# Substitutions in a nanobody against a phenylacetic acid degradation protein

The target is a phenylacetic acid degradation protein from Bacteroidota, or possibly one domain of it.

Target sequence: MEDRLKRLEQILKKDRFANHNEIRLVSVGIGTAVAEMPVSEKHLNGVNIIQGGALFTLADFAFAAASNSHGRIAVATQANITFFKGISSGKLTAVAKELNSGKTLSHYSVDIVDEKGVKIAYFTGAAFLKGEY

Starting nanobody (VHH): DVQLVESGGGSVQAGGSLRLSCAASGRTSSIFVMAWFRQAPGKEREFVVAIIREVGYASYADSVKGRFTISVDNAKDTVYLQMNSLKPEDTAVYYCAAGDPDNVYSEEDYYWGLGTQVTVSS

Structure prediction before any mutation:
Amino acid sequence: MEDRLKRLEQILKKDRFANHNEIRLVSVGIGTAVAEMPVSEKHLNGVNIIQGGALFTLADFAFAAASNSHGRIAVATQANITFFKGISSGKLTAVAKELNSGKTLSHYSVDIVDEKGVKIAYFTGAAFLKGEY
Amino acid sequence: DVQLVESGGGSVQAGGSLRLSCAASGRTSSIFVMAWFRQAPGKEREFVVAIIREVGYASYADSVKGRFTISVDNAKDTVYLQMNSLKPEDTAVYYCAAGDPDNVYSEEDYYWGLGTQVTVSS
Repeated sequence: MEDRLKRLEQILKKDRFANHNEIRLVSVGIGTAVAEMPVSEKHLNGVNIIQGGALFTLADFAFAAASNSHGRIAVATQANITFFKGISSGKLTAVAKELNSGKTLSHYSVDIVDEKGVKIAYFTGAAFLKGEY
Repeated sequence: DVQLVESGGGSVQAGGSLRLSCAASGRTSSIFVMAWFRQAPGKEREFVVAIIREVGYASYADSVKGRFTISVDNAKDTVYLQMNSLKPEDTAVYYCAAGDPDNVYSEEDYYWGLGTQVTVSS
């Protein structure tokens, strides 16, 4: 189990799109993950608030970490994000947790919060569970 | 509703340490985040630290990083703030705050304690 999580961490650190956005994996556990992303000029939209796609990318990264933490390949089948509040700076934290895991389908939520714990966005994702890795 | 009670404030010389406690009561199972804020005389309230209870992840203001440590005892619904290497500029009323996952869209949505005074003399 510990070795599996360490392998997952190494794979996630090689995510080029996440790295380009400066997304960092803080921790991963069984059915859980924490990731963070600093907000800088490259993340802002044309009215100088965080771009919705940047929020989605952060949440999806945490979701991938959490959903793949059981030693089975998890392939995303649905994702939804709700945006609560715009920001233009600071650091965002994504907290993924398992809502349900059946034989073939699993469901996760991701809360994105600012440094004070104020909610910025909420993401839900469903994954199809395949063979072991 | 949630009630928050701070304790552990007091006076200390610069370089000293204090440990603050914040005990939550009431509907504590709904608390997602617990935080400390502080307010010095004539200044606006400022953020010190927050911890996400479920995962134990803490975020610190730059002015206290390396000197302050937050911890949580989820069984007692209590957070602690260990304050080391205290400086006169740390003098303030320290407020405990707690946020509900359904309602934390701004600091105004937090439940707030009444505060505890910390005085650091040179």

The site spans strands and loops. On the strands, target V26, V34, V95 and V113 form a hydrophobic patch alongside polar E36, K91, T93 and K97. The loops contribute F84, K85 and the stretch from D114 to K119. The nanobody starts with CDR2 mainly against the strands and CDR3 against the loops. Numbering runs sequentially along each chain and follows no antibody scheme.

All structures and binding outcomes here are computed predictions, not measurements. Substitutions are always in the binder, and each mutant is compared with the parent sequence, meaning the best design so far.

## P101K

The P101K mutant is predicted to leave the nanobody far better able to bind. Proline and lysine at this CDR3 position both make a backbone hydrogen bond to target K119, so the contacts do not explain the gain. Removing the proline ring may let the loop settle more comfortably. K101 is carried forward.

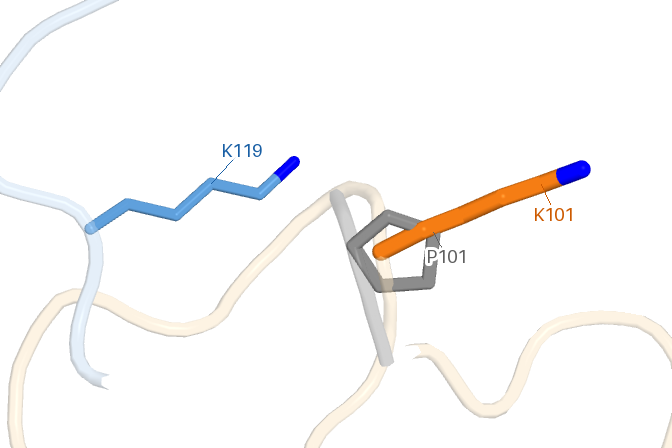
P101K beside target K119, with the old side chain in gray, the new one in orange and the target in blue. Each close-up shows one of several predicted models, with close polar atoms joined by dashes; the discussion ignores those that don't recur across predictions.

## F32L/Y57K/S106Q/E107D

With F32L/Y57K/S106Q/E107D, predicted binding comes out far weaker than for the parent sequence, and no reliable complex emerges. In the parent, binder F32 rests on target V113, Y57 covers the strands and hydrogen-bonds to target E36, and E107 forms a salt bridge with target K116, while S106 is peripheral. Losing two rings and shortening the acid could each contribute.

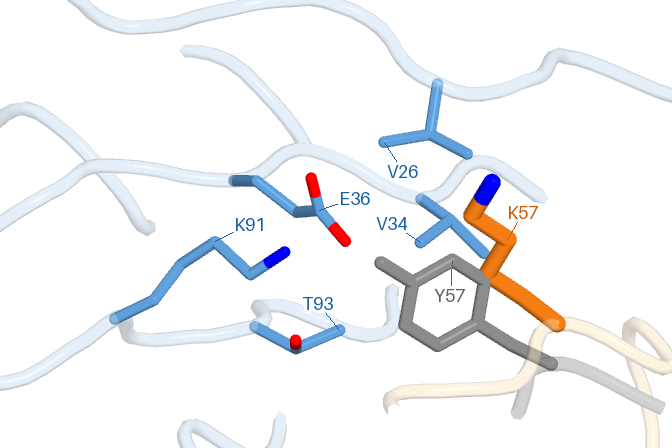
Y57K with target V26, V34, E36, K91 and T93.

## Y110V

Following Y110V, predicted binding is sharply reduced, and the nanobody cannot be placed with confidence. The CDR3 tyrosine lies against target V118 and hydrogen-bonds to the backbone of target K116 and V118. Valine has no hydroxyl and is probably too short to reach this loop.

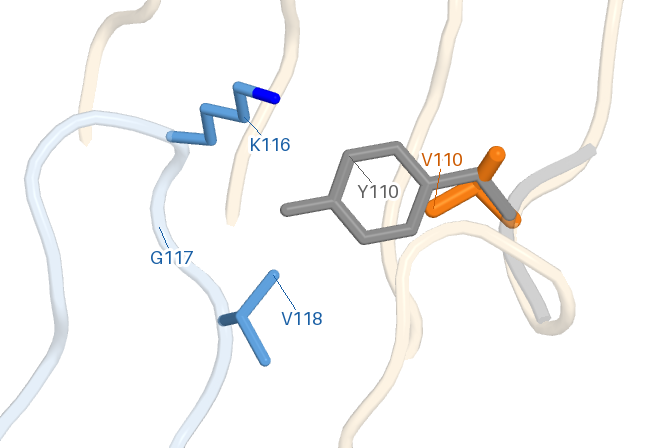
Y110V with target K116, G117 and V118.

## E54W/Y105R/E107L/Y110E

The E54W/Y105R/E107L/Y110E mutant is expected to be far less able to bind, and its pose is uncertain. It removes the glutamates that pair with target K97 and K116, along with the rings that meet target F84 and V118. Any of these losses could be responsible.

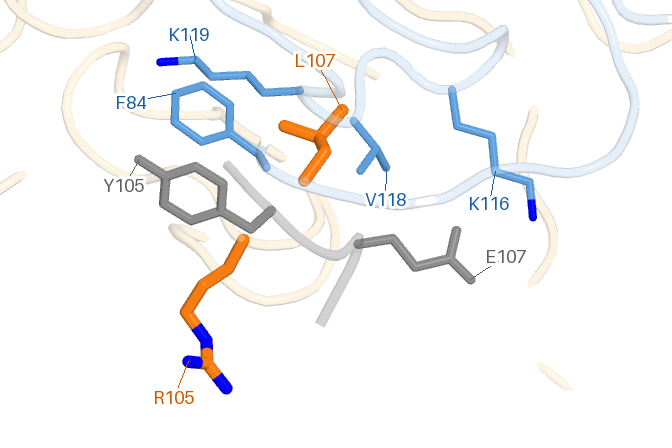
E107L and Y105R with target F84, K116, V118 and K119.

## Y57F/Y110K

With Y57F/Y110K, computed binding comes out far weaker. In CDR2, F57 keeps the tyrosine's packing but loses its hydrogen bond to target E36. Binder K110 still bonds to the backbone of target K116 but gives up both contacts with V118. Since each substitution loses something, neither can be blamed alone.

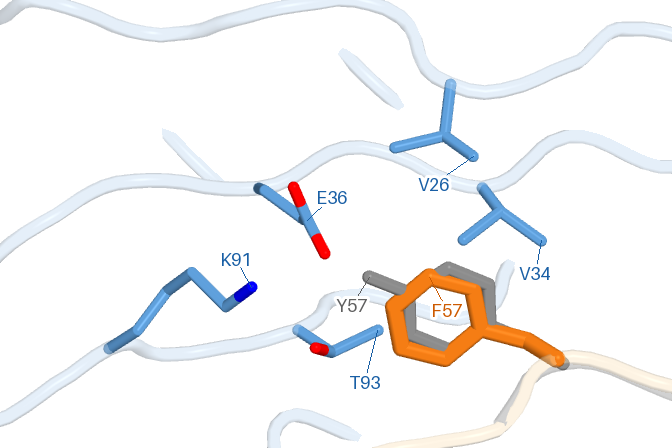
Y57F with target V26, V34, E36, K91 and T93.

## I52L/Y57Q

Following I52L/Y57Q, predicted binding is essentially unaltered. Glutamine gives up the ring's broad packing but keeps a hydrogen bond to target E36. Binder L52 settles against target V113, which isoleucine only grazes, and binder V33 gains contact with target G117. These changes may cancel out, and the parent sequence stays.

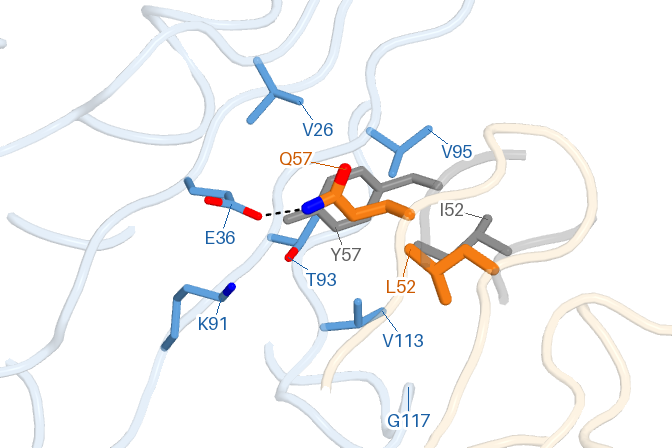
Y57Q and I52L with target V26, E36, K91, T93, V95, V113 and G117.

## Y110R

The Y110R mutant is predicted to be less able to bind. Like lysine, arginine keeps the hydrogen bond to the backbone of target K116 but loses the packing and hydrogen bond at V118. A flexible, positive side chain seems a poor replacement for a ring beside this lysine-bearing loop.

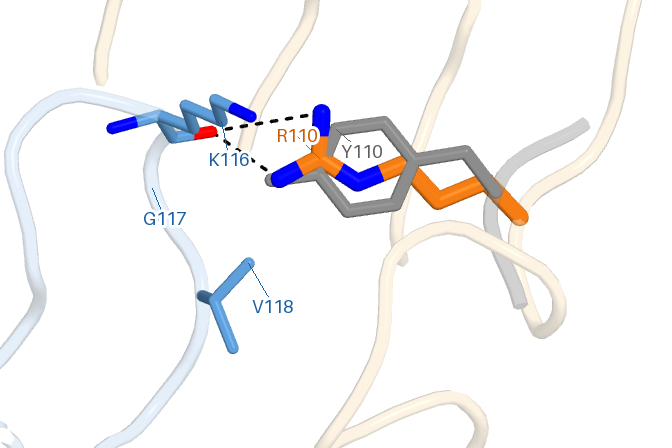
Y110R with target K116, G117 and V118.

## Y57N

With Y57N, modelled binding comes out about equal to that of the parent sequence, which is retained. Asparagine packs only against target V34, but it keeps the E36 hydrogen bond and adds one to T93. Binder V33 and I52 also gain contacts with target G117 and T93, respectively. A neutral polar side chain can apparently make up for the missing ring.

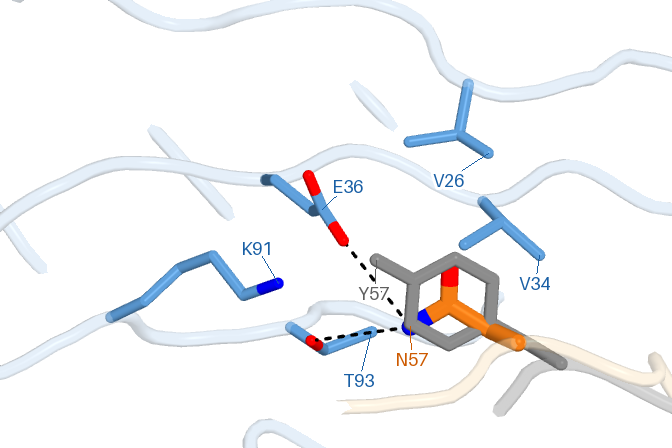
Y57N with target V26, V34, E36, K91 and T93.

## I52L/E54Y/V55I/D102Y

Following I52L/E54Y/V55I/D102Y, predicted binding is greatly reduced, with no dependable pose to inspect. The mutant removes the salt bridge to target K97 and enlarges the valine that fits against target V34 and V95. Binder I52 and D102 have little or no contact in the parent. Lost charge pairing and crowding are plausible causes, but neither is isolated.

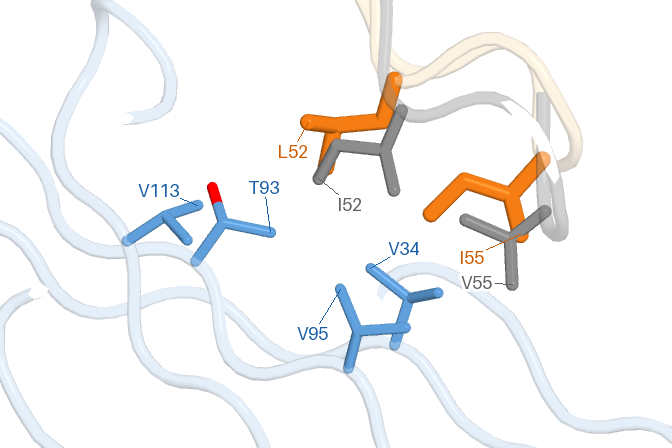
I52L and V55I with target V34, T93, V95 and V113.

## A50Y/Y110F

The A50Y/Y110F mutant is expected to be better able to bind. In CDR2, alanine reaches only target K116, whereas tyrosine spreads over V113, E115, K116 and G117. Binder Y57 gains a hydrogen bond to target T93, and binder S59 trades contact with target E115 for a hydrogen bond to K91.

Without its hydroxyl, binder F110 loses the backbone hydrogen bonds and only brushes the target loop. The contacts suggest that filling the space at position 50 outweighs this loss, although the substitutions are not tested separately. Both are carried forward.

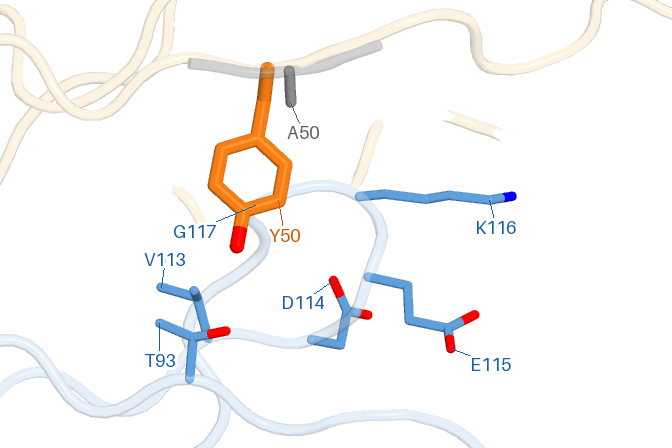
A50Y with target T93 and V113 through G117.

## V55D/S59Y/Y105G/F110A

With V55D/S59Y/Y105G/F110A, predicted binding comes out far weaker than for the new parent sequence, and the complex is poorly defined. Aspartate puts a charge where valine meets target V34 and V95, and glycine removes the ring against target F84 and K119. The serine that bonds to target K91 and the ring at binder position 110 also go, so several causes are possible.

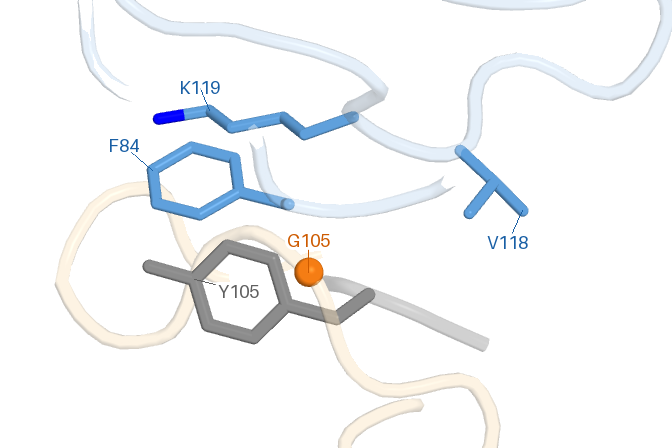
Y105G laid onto the parent's pose, with target F84, V118 and K119.

## F32N/Y50N/I52L/E54Y

Following F32N/Y50N/I52L/E54Y, computed binding is greatly reduced, and no convincing arrangement appears. Small amides replace two rings that meet target V113 and the adjoining loop. The mutant also alters the side chain against target V95 and removes the acid paired with K97. Lost packing and lost charge pairing may both matter.

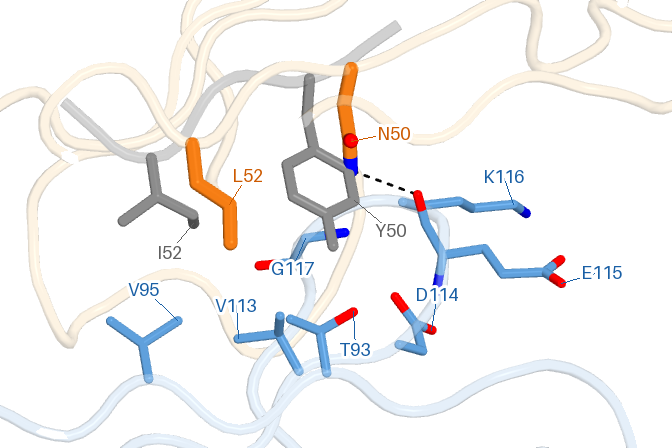
Y50N and I52L with target T93, V95 and V113 through G117.

## Y50G/E54D

The Y50G/E54D mutant is predicted to be far less able to bind. Binder D54 preserves the salt bridge to target K97, though not the packing, while G50 loses all of the tyrosine's contacts. Hydrogen bonds from binder Y57 to target T93 and from binder S59 to target K91 also disappear. New loop contacts from binder V33 and F37 apparently cannot compensate. The missing ring is a likely cause, but the shorter acid may contribute.

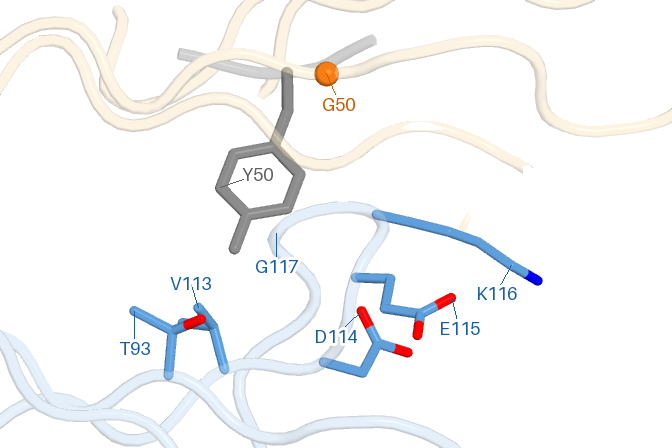
Y50G with target T93 and V113 through G117.

## Y57R/F110Y

With Y57R/F110Y, modelled binding comes out far weaker. Arginine forms a salt bridge with target E36, but it sits near the like charge of K91 and no longer engages T93. Binder S59 loses its bond to that lysine, and binder Y50 loses contact with target V113. Although Y110 regains a hydrogen bond to the backbone of target K116, the disturbance in CDR2 probably outweighs it.

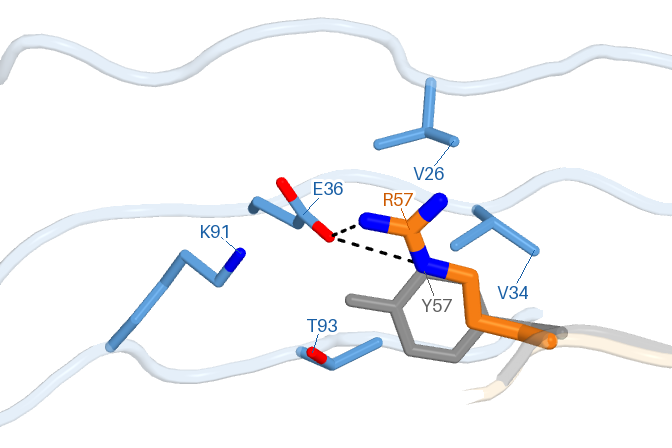
Y57R with target V26, V34, E36, K91 and T93.

## Y105W/S106Y

Following Y105W/S106Y, predicted binding is reduced. Tryptophan keeps the contact with target F84 but loses the one with K119, and binder Y106, like serine, only skims target V118. The added bulk in CDR3 brings no new contact.

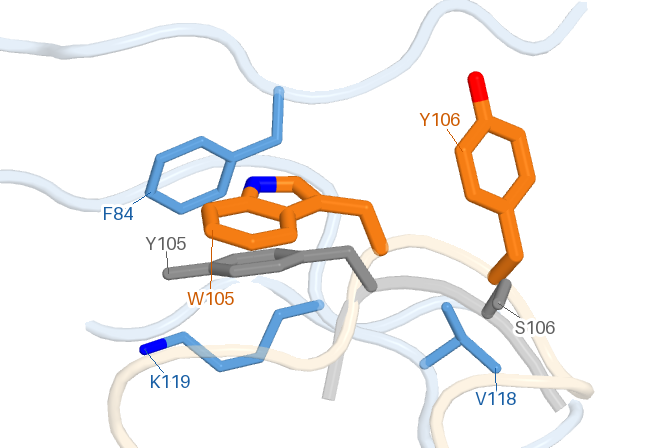
Y105W and S106Y with target F84, V118 and K119.

## F32Y/Y50A/I52L/F110L

The F32Y/Y50A/I52L/F110L mutant is expected to be far less able to bind. In CDR1, Y32 adds a hydrogen bond to the backbone of target G117 but leaves D111 and K119. Binder A50 reaches only target K116, L52 shifts from target V95 to V113, and L110 makes no steady contact. Binder V55 also loses target V95. Despite some new loop contacts elsewhere, thinner packing on the strands may explain the drop.

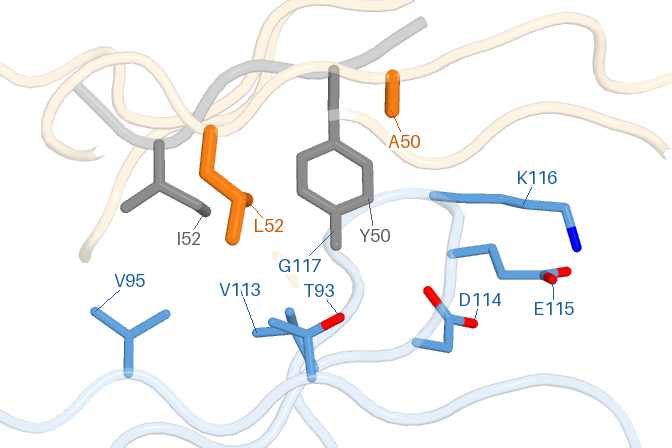
Y50A and I52L with target T93, V95 and V113 through G117.

## G56A/K101D/V104Y/F110W

With G56A/K101D/V104Y/F110W, predicted binding comes out stronger than for the parent sequence. Reversing the charge at binder position 101 replaces a backbone hydrogen bond to target K119 with a salt bridge. Binder Y104 loses valine's backbone bond to that lysine but still lies against it and now reaches target F84. The larger ring of W110 rests on target G117 and V118, a loop that phenylalanine hardly reaches.

Binder Y50 gains a hydrogen bond to target T93, and binder Y105 gains a backbone bond to target K85 while leaving K119. Position 56 has no steady contact before or after. The gain cannot be assigned to one substitution, and all four are kept.

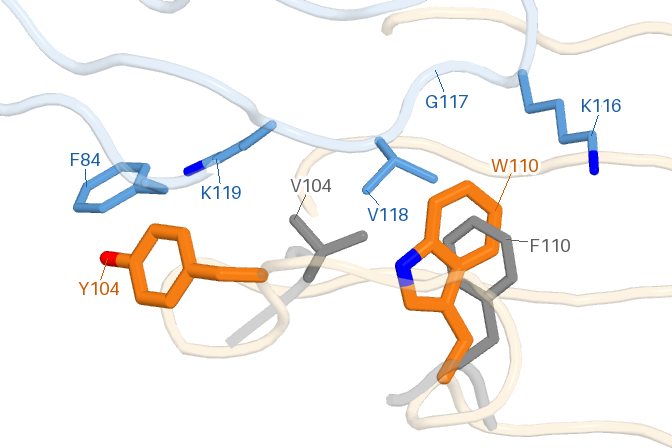
V104Y and F110W with target F84 and K116 through K119.

## A50Y/G56A/P101D/V104Y/Y110W

This last mutant is the best design overall. It has a confidently modelled interface and is predicted to bind far better than the starting nanobody.

Final sequence: DVQLVESGGGSVQAGGSLRLSCAASGRTSSIFVMAWFRQAPGKEREFVVYIIREVAYASYADSVKGRFTISVDNAKDTVYLQMNSLKPEDTAVYYCAAGDDDNYYSEEDWYWGLGTQVTVSS

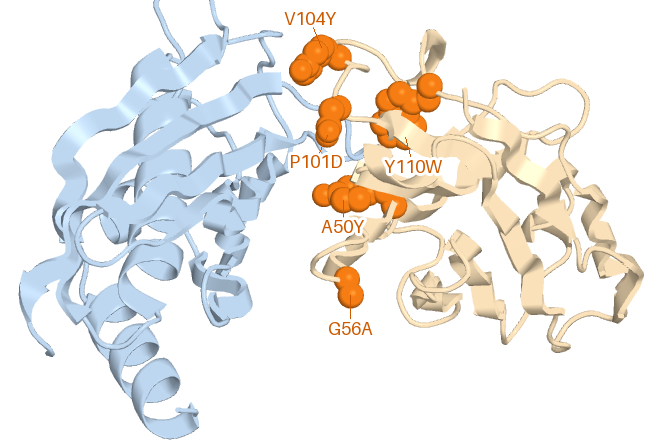
The final complex, with the target in pale blue, the binder in pale orange and the side chains that differ from the start as orange spheres.

## What the target wants from a binder

Around target V113, the predictions favor aromatic rings at binder positions 32 and 50, with I52 and V55 covering the neighboring valines. Binder position 57 suits a neutral side chain that hydrogen-bonds to target E36, and asparagine does about as well as tyrosine in the background tested. Along the loops, the favored design has tyrosines at 104 and 105 against target F84 and a large aromatic at 110 against target V118. Its acids at 54, 101 and 107 pair with target K97, K119 and K116, respectively.

Single substitutions argue against proline at binder position 101 and valine or arginine at 110. Combined substitutions argue, less directly, against shrinking position 50, placing a positive charge at 57 near target K91, charging position 55, or replacing the acids at 54 and 107 with bulky uncharged residues.